# Minibinder design review: Gar1

The target was Gar1, a protein of the H/ACA RNA-protein complex, from Ignisphaera.

Target sequence: MVWQYCFCGVTSLTTKPLGSVIHVTKSNYVIVKLSESHELPHVGVEVVNANNEVIGKVIDIIGPTAQPFAVIKPLKHTVTSLLKPTSFLFYRIPRKSGKKGRRHEL

Starting binder sequence: SEEIEELIKIIAEILKELDNDGSVQWYAGKSGTFSVTSEDFEEAFELLKSGKFKSIDEEQIKYLIKFIQILYDIINQ

Structures and effects alike were computed rather than measured, each effect reflecting how a structure prediction model rated the interface.

## The binder's third helix and first strand

Trial 1 introduced F67Y/D73N into the starting design and gave a large predicted loss. In the binder's third helix, Phe67 had packed against target Ile62, Gly63, Pro64 and Phe69, while Asp73 only grazed target His23 and Thr25. The variant could not be placed reliably, so its contacts were unknown. A hydroxyl may be costly in that largely nonpolar patch, but the two mutations were not separated. The starting sequence remained the working design.

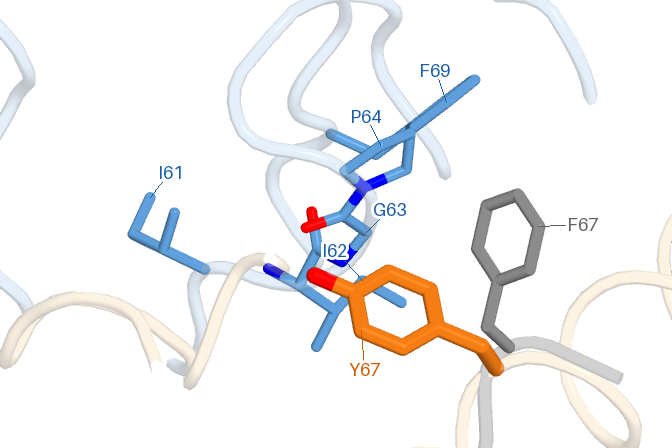
F67Y laid onto the earlier pose near target Ile62, Gly63, Pro64 and Phe69, with the old side chain gray, the new one orange and target residues blue. Here and below, any dashes link polar atoms that lie close in one sampled model; the description keeps to bonds found in a majority of the models.

In trial 2, Y27W/A28L also produced a large predicted loss. Tyr27, on the binder's first strand, had lain against target Leu40, Ile61, Ile62, Thr65 and Pro68 and shared a backbone hydrogen bond with target Gly63. Binder Ala28 had scarcely reached target Ile61. No dependable pose emerged, although enlarging two neighbours could plausibly have crowded the backbone pairing.

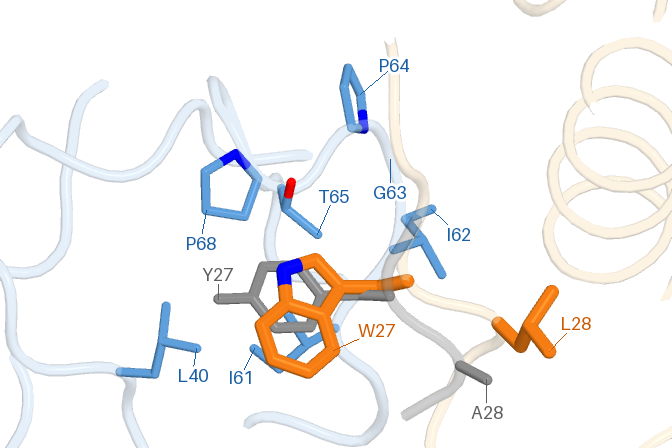
Y27W/A28L with target Leu40, Ile61 through Thr65, and Pro68.

Trial 3 tried E2Y/W26S, and the predicted loss was large. Binder Trp26, on the first strand, had covered target Gly63 and Pro64, whereas Glu2 in the first helix only brushed target Thr86. Glycine and proline offer a surface that an aromatic ring can rest on, and serine would cover little of it. This remained an inference, since the variant had no trustworthy pose and carried two changes.

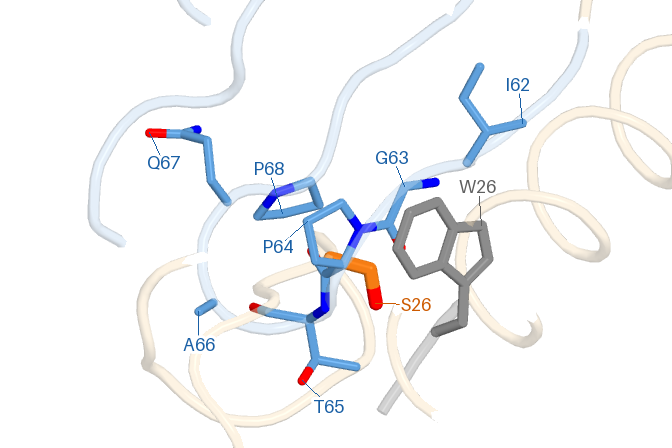
W26S overlaid on the earlier pose, beside target Ile62 through Pro68.

W26V/F67L, in trial 4, brought a large predicted loss. Both original binder rings had met target Gly63 and Pro64, one from the strand and one from the helix. The replacements were still hydrophobic, yet the binder's placement became uncertain, suggesting that size or shape mattered in at least one of these positions.

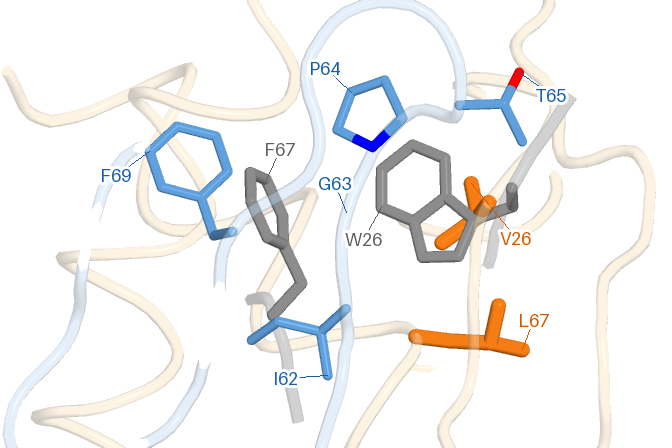
W26V/F67L around target Ile62, Gly63, Pro64, Thr65 and Phe69.

Trial 5 combined W26Y/G29L, for another large predicted loss. Tyrosine kept a ring where binder Trp26 had met target Gly63 and Pro64. Binder Gly29 had made a backbone hydrogen bond with target Ile61, and leucine, being bulkier and less flexible, might have disturbed that pairing. With no reliable model of the complex, neither mutation could be singled out.

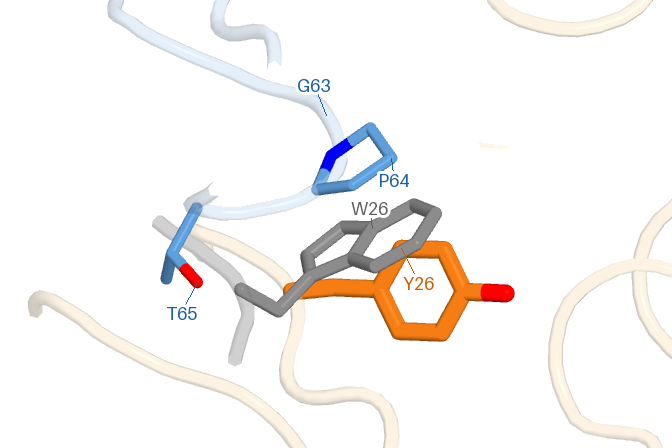
W26Y next to target Gly63, Pro64 and Thr65.

In trial 6, F67I alone caused a large predicted loss. The packing of binder Phe67 on target Ile62, Gly63, Pro64 and Phe69 gave way to an unresolved pose. Isoleucine is shorter and branches near the backbone, so it probably could not reproduce the ring's reach and flat face.

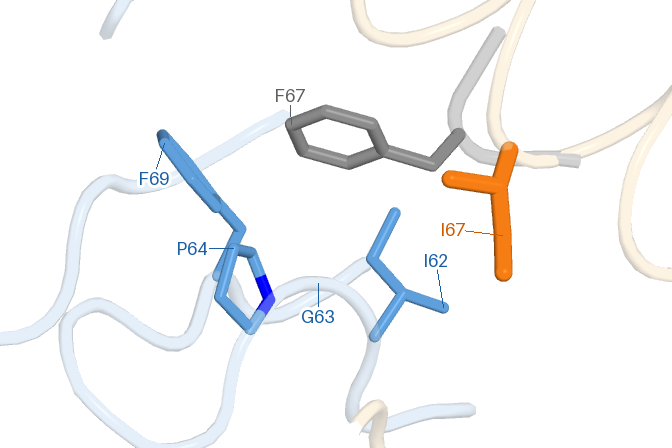
F67I facing target Ile62, Gly63, Pro64 and Phe69.

Trial 7 made F67M and likewise returned a large predicted loss. Methionine is long, unbranched and adaptable, but it yielded no convincing arrangement against the same target patch. Together with the isoleucine result, this suggested that binder position 67 needed the shape of phenylalanine as well as its nonpolar character.

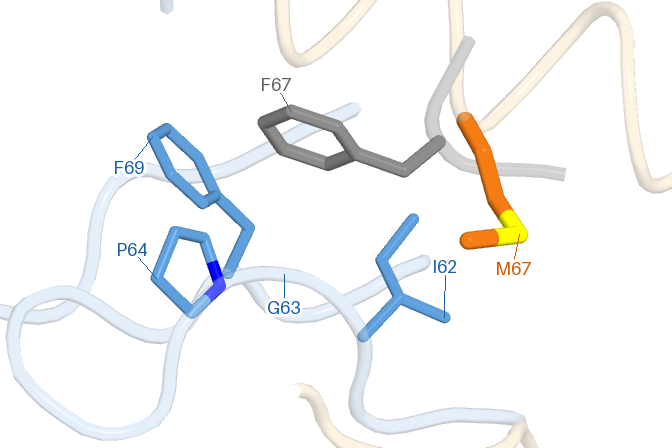
F67M with target Ile62, Gly63, Pro64 and Phe69.

## The helical contacts and the target's Pro64 loop

I10R/Y63L led to a large predicted loss in trial 8. Ile10, in the binder's first helix, had rested on target Gln67 and Phe69. Tyr63, in its third helix, had hydrogen-bonded to target Asp60 and packed against that residue and Ile62. Placing a charge at a packing site or removing the hydroxyl could each have been harmful, and the uncertain pose did not distinguish them.

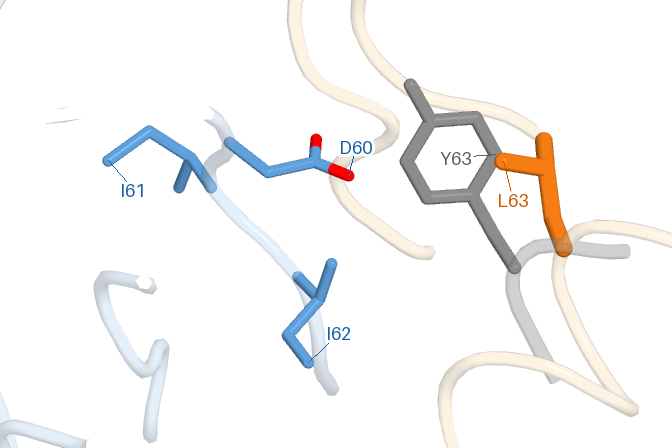
Y63L near target Asp60, Ile61 and Ile62.

Trial 9, E17K/D73N, ended in a large predicted loss. Binder Glu17, in the first helix, had made only glancing contact with target Ala66, as binder Asp73 had with target His23 and Thr25. These marginal contacts did not explain the result, and the variant could not be positioned with confidence. Both mutations made the binder less negative, but any role for charge was speculative.

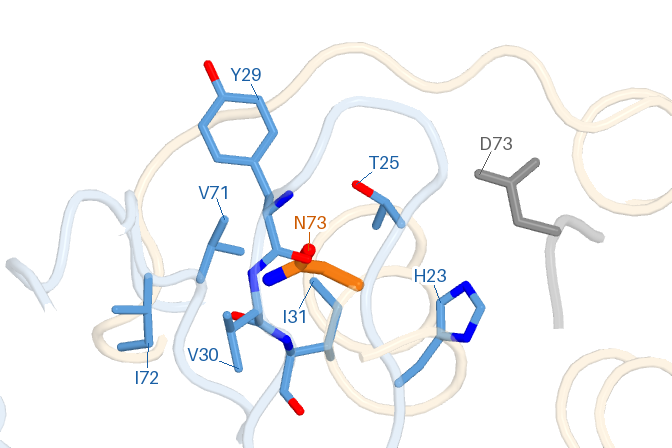
D73N superimposed on the earlier pose, with target residues including His23, Thr25 and Ile31.

For E3Q/Y63L in trial 10, the predicted loss was again large. Binder Glu3, in the first helix, had only skimmed target Ile22, His23 and Pro85, and no new contacts could be assigned. Removal of binder Tyr63 and its hydrogen bond to target Asp60 was shared with trial 8, making it the likelier cause, though it was not isolated.

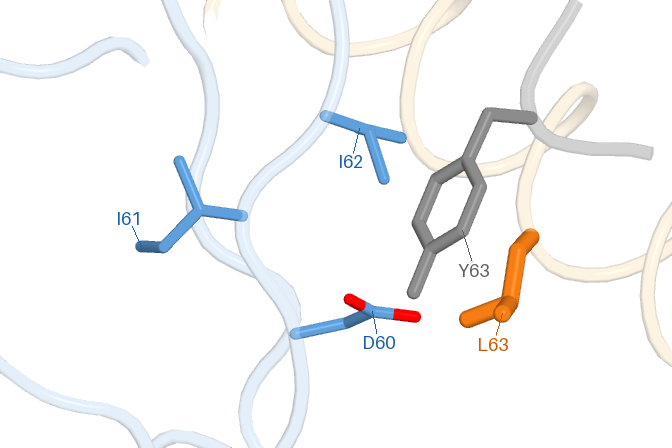
Y63L laid onto the earlier pose beside target Asp60, Ile61 and Ile62.

Trial 11 applied E3S/W26F, still to the starting sequence, and yielded a predicted gain. Binder Ser3 hydrogen-bonded to the backbone of target Ile22, which the glutamate had hardly reached, and binder Phe26 preserved the packing on target Gly63 and Pro64. Elsewhere, binder Ile74 picked up target Ile22, while binder Phe67 lost contact with target Ile62. A short hydroxyl side chain may have suited the close approach to the target backbone, and a single ring seemed sufficient at position 26. The credit could not be divided, and both mutations entered the working design.

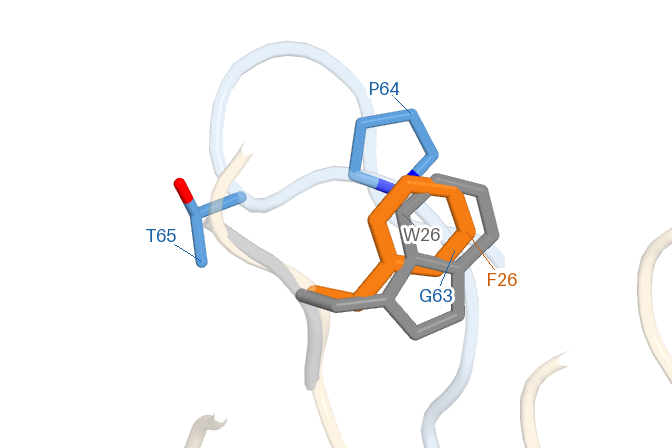
W26F against target Gly63, Pro64 and Thr65.

In trial 12, A28V/Y63L showed a large predicted loss against the new working design. Binder Val28, like alanine, made little contact with target Ile61. Binder Leu63 had no persistent partner, giving up tyrosine's hold on target Asp60 and Ile62. Packing also disappeared between binder Thr33 and target Thr65 and between binder Ile74 and target Ile22, although binder Gln77 gained packing on target His23. Leucine's shorter reach and missing hydroxyl offered the simplest interpretation.

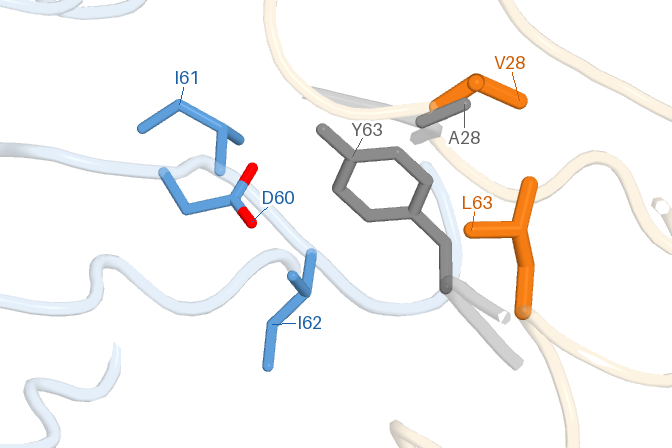
A28V/Y63L with target Asp60, Ile61 and Ile62.

I14M, in trial 13, registered a predicted loss and was not kept. At this position in the binder's first helix, both side chains touched target Pro64, so the contacts did not account for the difference. The more rigid isoleucine may have fitted the proline ring better than flexible methionine.

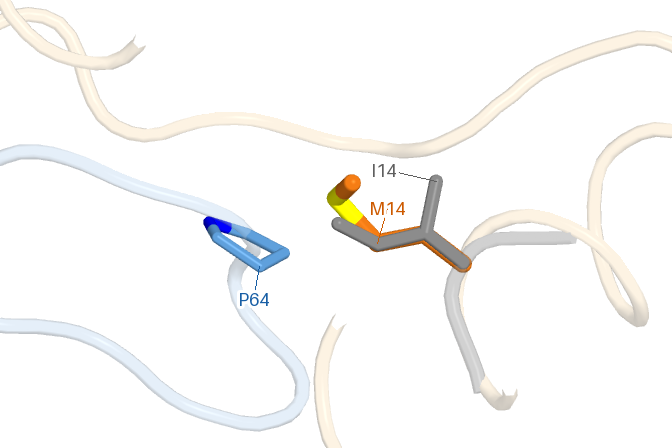
I14M beside target Pro64.

## The paired strand and the binder's loops

Trial 14 tested Q25E/Y27F and left the prediction essentially unchanged. Binder Glu25 retained glutamine's backbone hydrogen bonding and packing with target Thr65. Binder Phe27 kept the backbone bond to target Gly63 and the packing on target Leu40, Ile61, Ile62, Thr65 and Pro68. This stretch appeared to rely on its backbone and ring, with little need for the tyrosine hydroxyl. Neither mutation was carried forward.

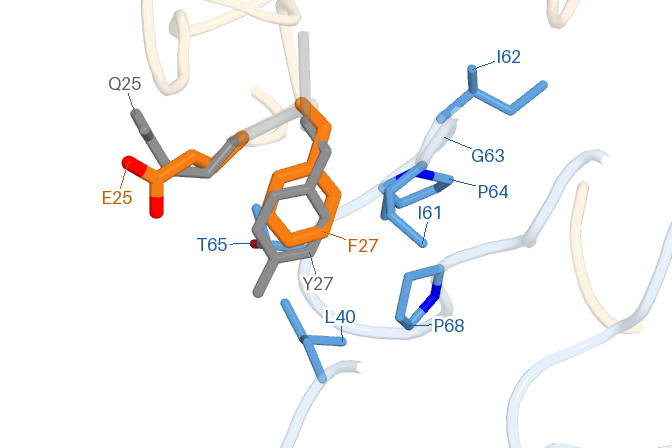
Q25E/Y27F alongside target Leu40, Ile61 through Thr65, and Pro68.

With K30R, trial 15 delivered a predicted gain. Lys30, in the loop after the binder's first strand, had leaned on target Val43. Arginine instead hydrogen-bonded to the backbone of target Leu40 and Pro41 and packed against target Leu40 and His42. Its broad guanidinium group carries several hydrogen-bond donors, which probably suited the carbonyls of that target loop. Binder Thr33 lost its packing on target Thr65, and Arg30 joined the working design.

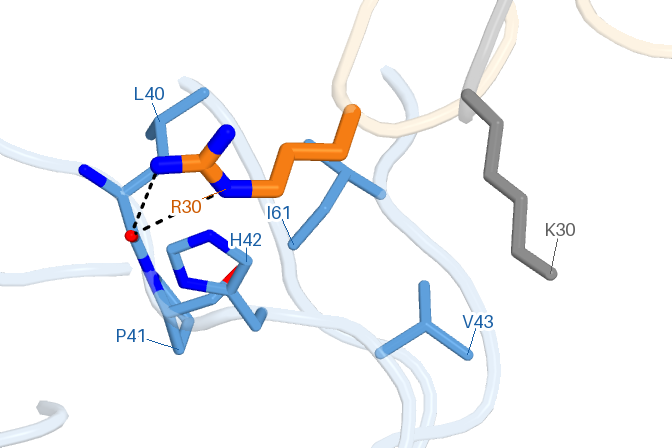
K30R, with the old binder laid onto the new pose, near target Leu40, Pro41, His42, Val43 and Ile61.

Trial 16 paired A28V/K54H, with no appreciable predicted change, and the working design stood. Binder position 28 again only grazed target Ile61, and neither lysine nor histidine at binder loop position 54 engaged the target consistently. The apparent tolerance of valine pointed further toward Y63L as the source of the loss in trial 12.

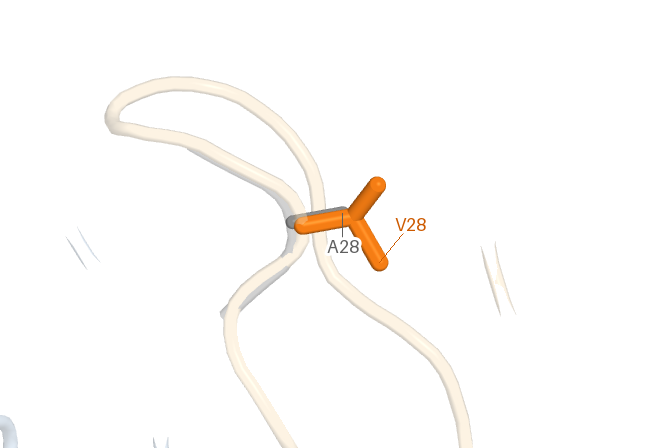
A28V, with no target residue close enough to be drawn.

## The whole interface

The best design overall came from trial 15 and carried E3S/W26F/K30R, a predicted gain over the start with a confidently modelled interface.

Final binder sequence: SESIEELIKIIAEILKELDNDGSVQFYAGRSGTFSVTSEDFEEAFELLKSGKFKSIDEEQIKYLIKFIQILYDIINQ

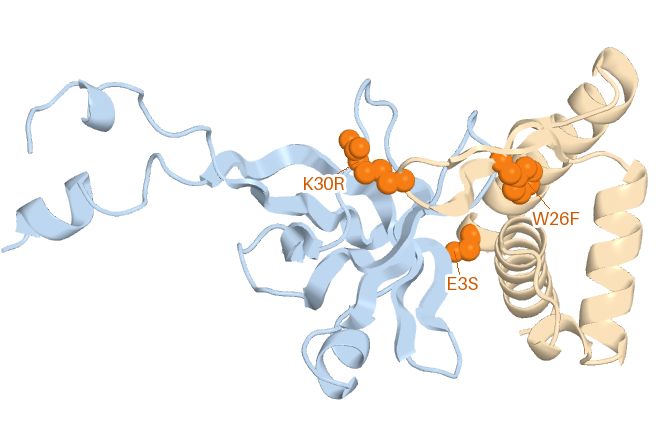
The final complex, with the target pale blue, the binder pale orange and the E3S/W26F/K30R side chains as orange spheres.

The predictions favored a binder strand whose positions 25, 27 and 29 paired with the backbone of target Thr65, Gly63 and Ile61, respectively. Around that pairing they favored aromatic binder residues: phenylalanine or tryptophan at 26 and phenylalanine at 67 over target Gly63 and Pro64, and tyrosine or phenylalanine at 27. Binder isoleucines at 10, 14, 70 and 74 extended the packing, although the last two were never varied.

The preferred polar contacts were binder Arg30 to the backbone of target Leu40 and Pro41, binder Tyr63 to target Asp60, and binder Ser3 to the backbone of target Ile22. Of these, only Arg30 was tested alone. Salt bridges from binder Glu6 to target Lys33 and from binder Lys66 to target Asp60 were present but untested.

The clearest things to avoid in the binder were isoleucine or methionine at 67 and, less severely, methionine at 14. Paired mutations also cast doubt on leucine at 63, small side chains at 26, added bulk along 27 to 29, arginine at 10 and asparagine at 73. Even lightly contacting positions called for care, since E17K/D73N altered only the rim of the interface and still gave a large predicted loss.